# Antibody variants against RnfH

The target is protein RnfH from Cereibacter sphaeroides.

Target sequence (residues cited without a prefix): MIVGVAYAKPTVQVWKHVDVPEGTSAREAIERSGLLAQFPEIDLEVNKVGIFGAICPLDRTLAEGDRVEIYRPIHPEAELLEKKR

Starting Fv (heavy chain H: and light chain L:, each numbered sequentially): VH: EVQLVQSGAEVKKPGASVKVSCKASGYTIIDYATHWVRQAPGQGLEWIGGINLGFGLTKYRQKFQGRVTMTADTSTSTVYMELSSLRSEDTAVYYCARSPGTLYFSSFHSSFAVWGQGTLVTVSS VL: DVQVTQSPSSLSASVGDRVTITCRSSQSLDEEYSELNFSWYLHKPGKAPQLLIYEASKRASGVPDRFSGSGSGTDFTLTISSLQPEDFATYYCMQAYDGIVTFGQGTKVEIK

Predicted starting complex, target first:
């Protein structure tokens, strides 16, 4: 089955198609995508993931055509407020 | 101030199309998802779908698939929902709403904190 | 698609009453993630819906502390500890699962 994995920064957006067996988890799809090597700042114990904004666990079994989104941990505005604390 | 302002009321005949606009101010629409929710008379809230420009995605509830198209114009900070092949049961107030589920995680990631004022669409023969 | 069953569909209450509204999701979510994707809204005629509770139990900005939410997994509850005149409205729960958003059918809270 074909699934997508996406990660983006303000100036760089990457979307990968991954051909995976049925029963593949979100974690496995991310690992097969090569995004972890391409973006060393991604830490799956920190970065949340989801499917079109619905937060999901890394062991969530994917369906054909699902696209896993890897979210950055802090919005820029929230990051500024946190640094002022 | 974060704000969503929708286009005015529409009256349509069955079989026509309607395109509702949702103009955002106070934020960059690429950084957030925009969703569309409707309420028909005497009915509850019904999610239609959403658009996430940051990831280049749209998602529609299955019953609207093939009749709805969501687009945006980043130069005017405006999101659009077009519903075609209108029927009388499409008579409703249509709302746009923002969620932060795009590039960044937020503590209210899967919830709708900012709403447009609503647009009444009336479909009558 | 996920079904979210909200109960009751309507209730009559007096000012000062404690009100409890429940939602049950047809989809069994992982408990650690069910709360992140669950929220409650208030809706009055002629106004946009208003977020009350996000992440199952957290009050949105400006929401009075008489509103509280709880639950995880498939069962969620909204409680109004002492009903006020402005609280007569229709209440909706909402769940996001696999990119689909589903509202409960609503609970109309009416003056007795």
């Amino acid at each position: 089955m074909i699934v997508g994995v996406a990660y983006a920064k303000p100036t760089v957006q990457v979307w990968k198609h991954v051909d995976v067996p049925e029963g593949t988890s979100a974690r496995e799809a991310i690992e097969r995508s090569g995004l972890l090597a391409q973006f060393p700042e991604i830490d799956l114990e920190v970065n949340k993931v989801g499917i079109f904004g619905a937060i999901c666990p890394l062991d969530r079994t994917l369906a054909e055509g699902d696209r896993v989104e890897i979210y950055r941990p802090i919005h820029p505005e929230a990051e500024l407020l946190e640094k002022k604390r | 101030e974060v704000q969503l302002v929708q286009s005015g009321a529409e009256v349509k005949k069955p079989g026509a199309s309607v395109k509702v606009s949702c103009k955002a101010s106070g934020y960059t629409i690429i950084d957030y998802a925009t969703h569309w929710v409707r309420q028909a008379p005497g009915q509850g809230l019904e999610w239609i779908g959403g658009i996430n420009l940051g990831f280049g995605l749209t998602k529609y509830r299955q019953k609207f698939q093939g009749r709805v198209t969501m687009t945006a114009d980043t130069s005017t900070s405006t999101v659009y929902m077009e519903l075609s092949s209108l029927r009388s049961e499409d008579t409703a107030v249509y709302y746009c709403a923002r969620s932060p589920g795009t590039l960044y995680f937020s503590s209210f990631h899967s919830s709708f904190a900012v709403w447009g004022q609503g647009t009444l669409v009336t479909v009558s023969s | 698609d996920v079904q979210v069953t909200q109960s009751p569909s309507s209730l009559s209450a007096s000012v000062g009453d404690r009100v409890t509204i429940t939602c049950r999701s047809s989809q069994s979510l992982d408990e650690e993630y069910s709360e992140l994707n669950f929220s409650w809204y208030l809706h009055k005629p002629g106004k946009a819906p208003q977020l009350l509770i996000y992440e199952a139990s957290k009050r949105a900005s400006g929401v009075p502390d008489r509103f509280s939410g709880s639950g995880s997994g498939t069962d969620f509850t909204l409680t109004i500890s002492s009903l006020q005149p402005e609280d007569f409205a229709t209440y909706y729960c909402m769940q996001a699962y696999d990119g689909i958003v589903t509202f409960g059918q609503g609970t109309k809270v009416e003056i007795k």

All structures and binding changes here are computational predictions, not experimental observations.

## CDR-H2, CDR-H3 and CDR-L1

The first mutant is H:Thr58Met, at a CDR-H2 position that only grazes target Phe52. Between the starting design, which is the first incumbent, and this mutant, neither is predicted to be the better binder. Methionine also just grazes Phe52, so the position seems too peripheral for a longer hydrophobic side chain to help.

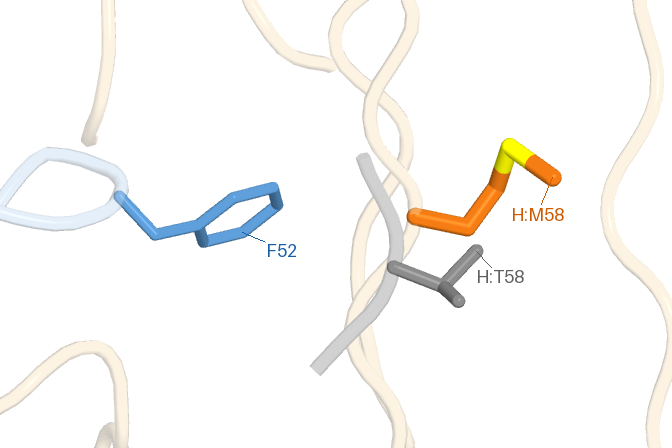
H:Thr58Met beside target Phe52, with the old side chain gray, the new one orange and the target blue. In every panel, a dashed line is a polar contact in that particular model; only those that persist from model to model count as bonds in the text.

Next is H:Phe105Tyr/H:His109Leu in CDR-H3. H:Phe105 rests against Lys48 and Ile55 and shares a backbone hydrogen bond with Arg72, while H:His109 touches Gly53, Ile55 and Tyr71. Predicted binding after these mutations remains comparable, and the incumbent stays. Both replacements keep those contacts, and H:Tyr105 adds a backbone bond with Ile74. They appear to fill much the same roles as the originals.

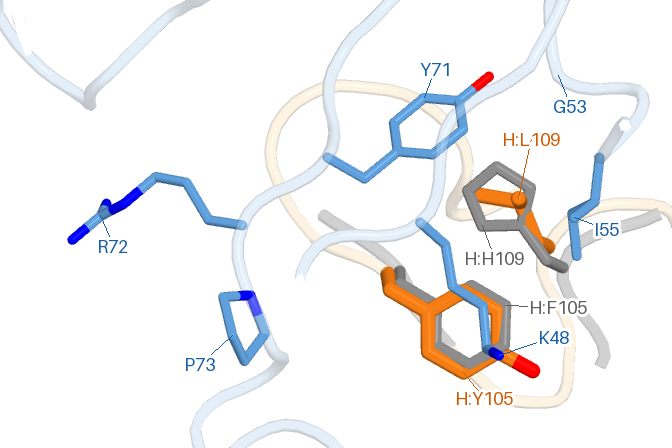
H:Phe105Tyr/H:His109Leu with target Lys48, Gly53, Ile55, Tyr71 and Arg72.

H:Phe105Val/H:His109Leu/L:Leu36Ala changes the same pair and shortens a CDR-L1 leucine that leans on Ile55. In computed binding, it is neither a gain nor a loss against the incumbent and is set aside. The antibody shifts: H:Val105 meets Lys48, Tyr71 and Ile74 and keeps the Arg72 bond, H:Leu109 takes over the histidine's contacts, and L:Ala36 hardly reaches Ile55. A backbone bond needs no particular side chain, which may help explain the tolerance at H:105.

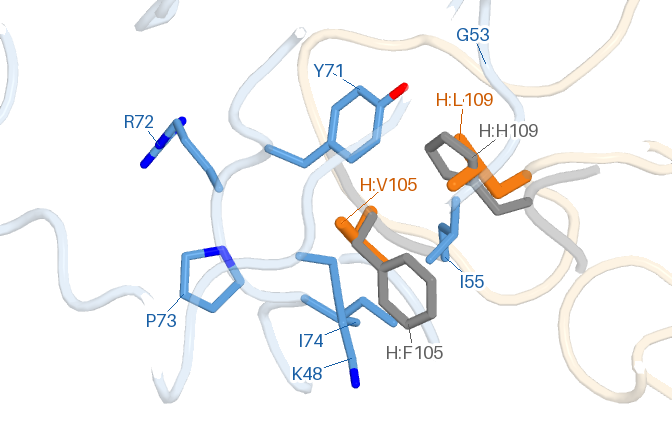
H:Phe105Val/H:His109Leu with target Lys48, Gly53, Ile55, Tyr71, Arg72 and Ile74.

H:His109Ile/L:Asn37Gln replaces the histidine beside Gly53, Ile55 and Tyr71, along with an asparagine that contacts Ala54 and Ile55 and hydrogen-bonds to the Ile55 backbone. Of the incumbent and this mutant, the better predicted binder is the incumbent. The mutant has no reliable modelled placement. Glutamine may be too long for that hydrogen bond, or the β-branched isoleucine may fit poorly, but the two effects cannot be separated.

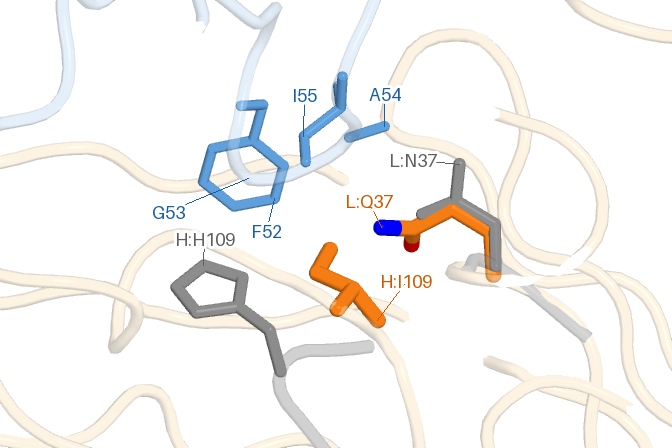
H:His109Ile/L:Asn37Gln near target Phe52, Gly53, Ala54 and Ile55, with the old binder laid onto the new pose.

H:Gly54Tyr/H:Phe55Arg alters CDR-H2, where the glycine backbone bonds to Gln13 and the phenylalanine lies across Ala6, Ala8, Glu69 and Tyr71. Predicted binding deteriorates, and the complex is too uncertain to assign contacts. Putting a charge where a ring covered small nonpolar residues is a plausible cost, although the bulky tyrosine could also contribute.

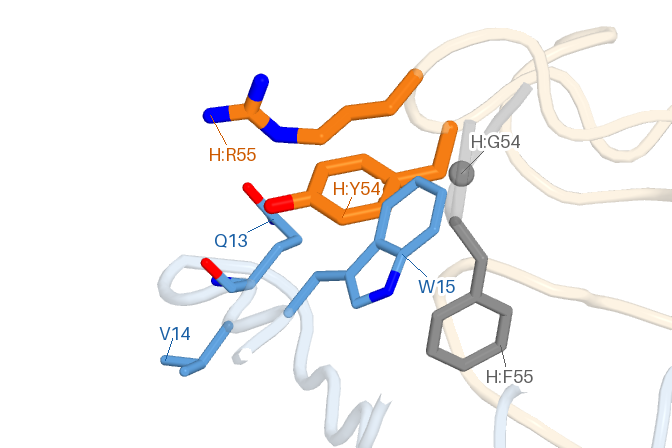
H:Gly54Tyr/H:Phe55Arg near target Gln13, Val14 and Trp15, with the old binder laid onto the new pose.

H:Thr58Ile revisits the threonine at the edge of Phe52. In predicted binding, it is probably a step backward from the incumbent. No dependable binding geometry emerges, and the threonine's marginal contact does not explain why isoleucine would fare worse than methionine.

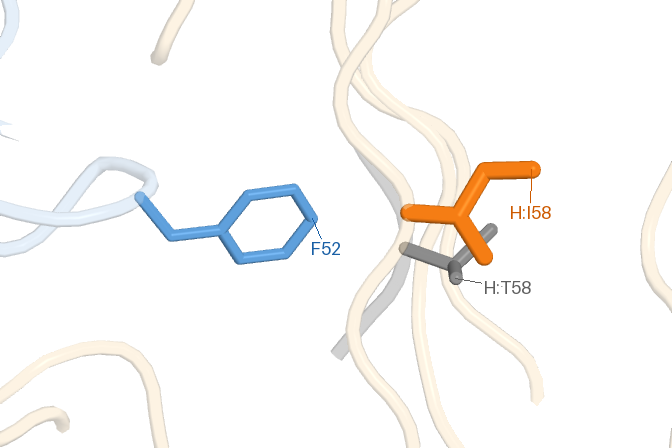
H:Thr58Ile beside target Phe52.

H:Leu57Thr/H:Phe105Tyr changes a leucine lying against Phe52 and Arg67, plus the phenylalanine at Lys48, Ile55 and Arg72. Of the two designs, the mutant is predicted to be the better binder by far, and it becomes the incumbent. Both new residues keep the same partners, so the contacts do not explain the size of the gain. A small polar threonine may suit the charged Arg67 better than leucine does. The earlier neutral mutant containing H:Tyr105 also hints at a role for threonine, but neither mutation is tested alone.

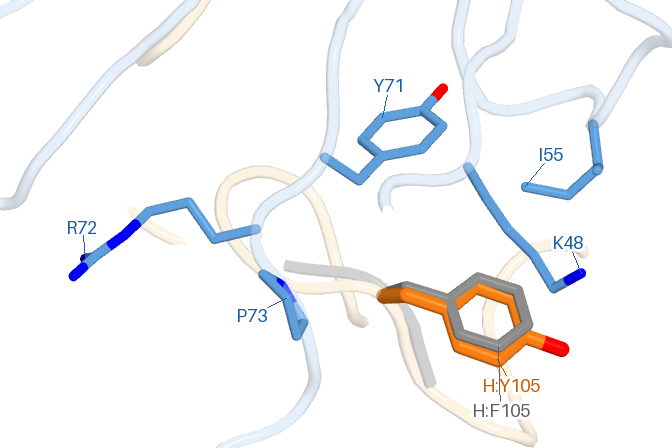
H:Phe105Tyr with target Lys48, Ile55, Tyr71, Arg72 and Pro73.

## Around target Phe52 and Gly53

On this background, H:Asn52Gln/H:His109Leu lengthens an amide touching target Phe52 and replaces the histidine at Gly53, Ile55 and Tyr71. Computed binding weakens after these mutations. Both positions retain their partners, but the antibody moves: H:Phe55 leaves Tyr7 and Ala8 for Trp15 and Arg67, and H:His35 loses Phe52. The cost may lie in this wider rearrangement.

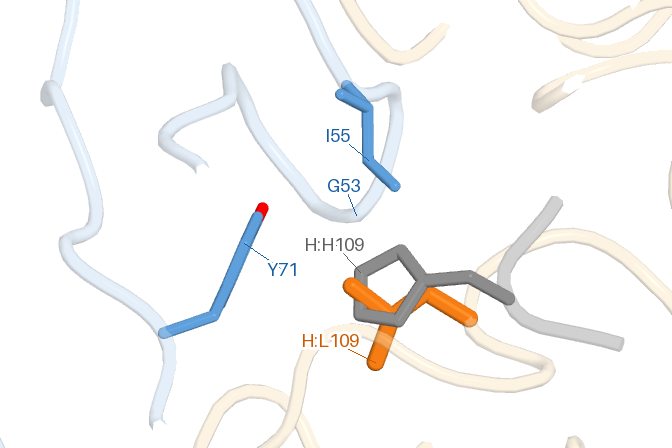
H:His109Leu with target Gly53, Ile55 and Tyr71.

H:Ala33Leu enlarges a CDR-H1 residue that has no consistent contact with the target. For predicted binding, this is a step back from the incumbent. Leucine reaches Phe52, but H:His35 loses that ring, and H:Phe55 again leaves Tyr7 and Ala8. The extra bulk seems to displace existing packing instead of filling empty space.

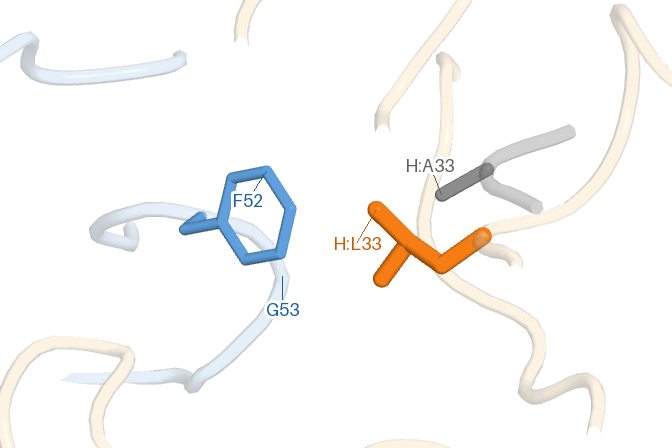
H:Ala33Leu with target Phe52 and Gly53.

H:Asn52Gln/H:Pro100Leu/H:His109Leu repeats the pair facing Phe52, Gly53, Ile55 and Tyr71, and also replaces a CDR-H3 proline with no regular target partner. Between incumbent and mutant, the predicted binding slightly favors the mutant, which takes over. H:Gln52 stays on Phe52, H:Leu109 touches Gly53 and Tyr71, and H:Leu100 merely brushes Glu82. Nearby, H:Tyr104 trades a hydrogen bond to Arg72 for packing against Ala8, Lys9 and Pro10, while H:Leu103 releases Ala8 and Arg72.

Only H:Pro100Leu distinguishes this mutant from the unfavorable H:Asn52Gln/H:His109Leu, so it makes the difference in this setting. Removing proline's backbone constraint may let the loop settle differently.

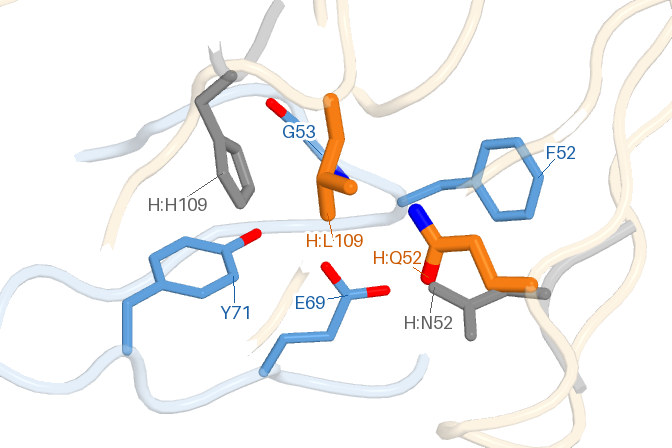
H:Asn52Gln/H:His109Leu near target Phe52, Gly53, Glu69 and Tyr71, with the old binder laid onto the new pose.

## The target's N-terminal strands

H:Ile30Leu/H:Phe55Trp/L:Gly99Leu comes next. H:Ile30 skims Gln13, and H:Phe55 covers Ala6, Tyr7, Ala8, Glu69 and Tyr71 while its backbone bonds to Arg67. L:Gly99 pairs backbone to backbone with Ile51. Predicted binding deteriorates sharply.

In the shifted complex, H:Leu30 has no stable partner, and H:Trp55 spans Ala6, Ala8, Gln13, Trp15 and Arg67. L:Leu99 presses against Ile51 and Phe52 without the backbone bond, while H:His35 and H:Gln52 both lose Phe52. A side chain at L:99 may obstruct the close approach that glycine allows, though the other mutations could share the blame.

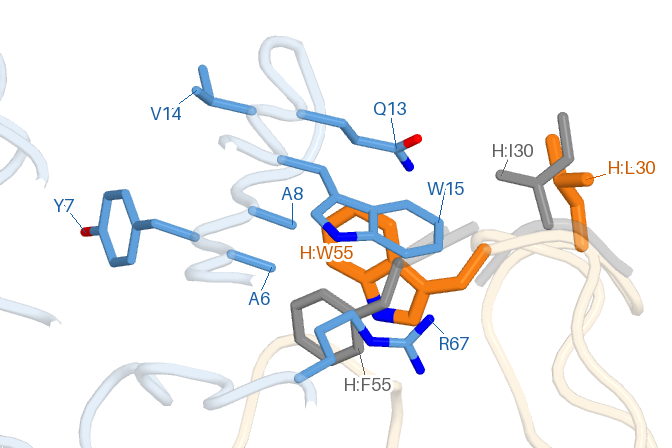
H:Ile30Leu/H:Phe55Trp with target Ala6, Tyr7, Ala8, Gln13, Trp15 and Arg67.

H:Gly54Ile adds a side chain where the incumbent makes only glancing contact with Ala8, Gln13 and Trp15. In modelled binding, it is an improvement and becomes the new incumbent. Isoleucine nestles against Ala8 and Gln13, H:Phe55 gains Gln13 and Val14 while leaving Tyr7, and H:Gln52 forms a hydrogen bond to Arg67. The aliphatic group likely fills space that glycine leaves open. The earlier tyrosine here is larger and comes with H:Phe55Arg, so it does not test the same thing.

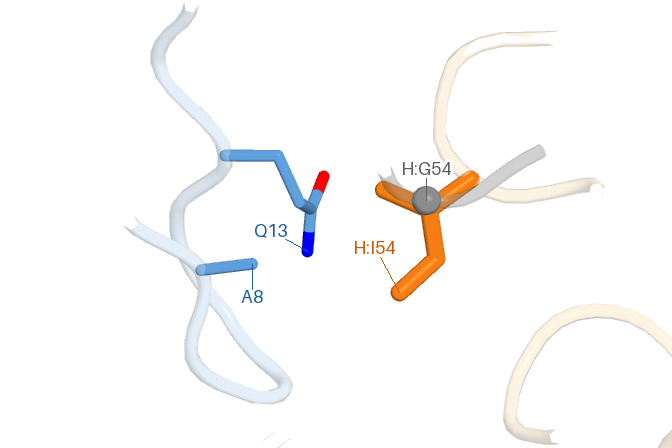
H:Gly54Ile with target Ala8 and Gln13.

## CDR-H3 and the light-chain loops

H:Arg98Asp/H:Leu109His/L:Ser61Glu restores histidine in place of the leucine on Gly53 and Tyr71 and introduces acids near the target's C-terminus. There, H:Arg98 lightly touches Arg85, and L:Ser61 skirts Lys83 and Arg85. Of the two designs, the incumbent is expected to bind better.

H:Asp98 finds no lasting contact, L:Glu61 meets Arg85 through packing and a backbone hydrogen bond, and H:His109 bonds to Tyr71 and the Gly53 backbone. However, the antibody shifts, taking H:Ile54 and H:Phe55 off Ala8 and H:Thr57 off Trp15. The new polar contacts apparently do not repay the lost CDR-H2 packing.

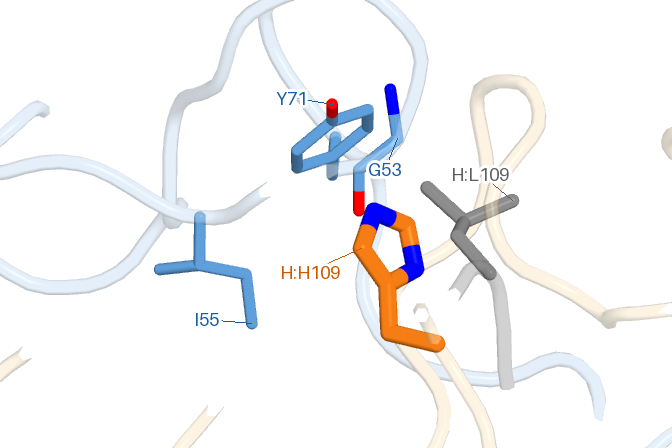
H:Leu109His with target Gly53, Ile55 and Tyr71.

H:Tyr105Phe/L:Tyr33Asp/L:Asn37Leu alters CDR-H3 and CDR-L1. H:Tyr105 now hydrogen-bonds to Arg72 and lies along Arg72, Pro73 and Ile74. L:Tyr33 covers Lys48, Ile55 and Pro57, and L:Asn37 holds Ala54 and Ile55. Computed binding falls steeply, and the incumbent stays.

The complex rearranges, placing H:Phe105 on Ala6, Glu69 and Tyr71. L:Asp33 forms a salt bridge with Lys48 but loses the tyrosine's packing, and L:Leu37, which has no amide to bond with the Ile55 backbone, disengages. Since phenylalanine at H:105 is accommodated in the starting design, the light-chain losses are a plausible cause, though no mutation is isolated.

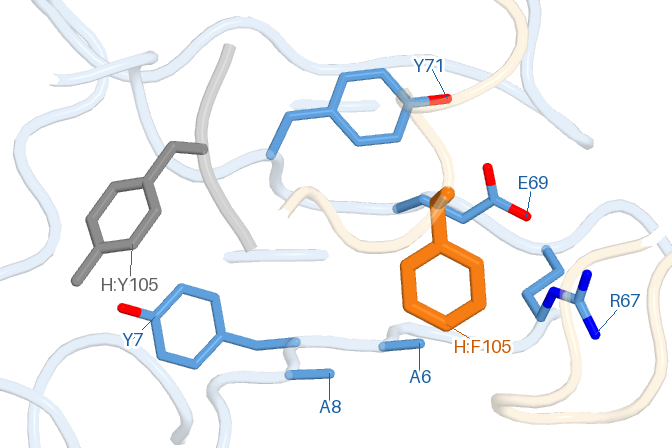
H:Tyr105Phe near target Ala6, Tyr7, Ala8, Arg67, Glu69 and Tyr71, with the old binder laid onto the new pose.

## The whole interface

The best design of the series carries H:Asn52Gln/H:Gly54Ile/H:Leu57Thr/H:Pro100Leu/H:Phe105Tyr/H:His109Leu. It is predicted to bind far better than the start, with a confidently modelled interface.

Its sequence: VH: EVQLVQSGAEVKKPGASVKVSCKASGYTIIDYATHWVRQAPGQGLEWIGGIQLIFGTTKYRQKFQGRVTMTADTSTSTVYMELSSLRSEDTAVYYCARSLGTLYYSSFLSSFAVWGQGTLVTVSS VL: DVQVTQSPSSLSASVGDRVTITCRSSQSLDEEYSELNFSWYLHKPGKAPQLLIYEASKRASGVPDRFSGSGSGTDFTLTISSLQPEDFATYYCMQAYDGIVTFGQGTKVEIK

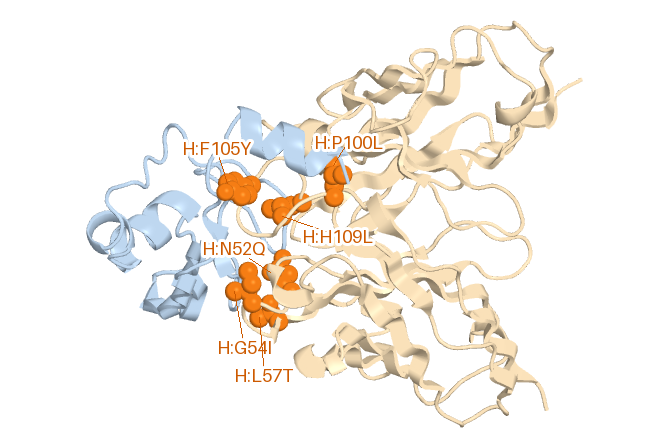
The final complex, with the target pale blue, the binder pale orange and side chains that differ from the start as orange spheres.

On the target's strands, the predictions favor hydrophobic packing bordered by polar groups. Aliphatic H:Ile54 and aromatic H:Phe55 cover the patch around Ala8 and Gln13, while H:Gln52 and H:Thr57 hydrogen-bond to Arg67. In CDR-H3, they favor tyrosines at H:104 and H:105 against Ala8 to Pro10 and Arg72 to Ile74, respectively, and leucine over proline at H:100 when H:Gln52 and H:Leu109 are present. Among the retained mutations, only H:Gly54Ile and H:Pro100Leu have individual support.

On the light chain, the favored designs keep aromatic L:Tyr33 over Ile55 and Pro57, the short amide of L:Asn37 at the Ile55 backbone, acidic L:Asp98 opposite Arg60, and L:Gly99 close to Ile51. The predictions argue against leucine's bulk at H:33 and probably against isoleucine at H:58. Combined mutants also suggest avoiding arginine or tryptophan at H:55, replacements of L:Tyr33, L:Asn37 or L:Gly99, and new polar contacts that come at the expense of packing on Ala8.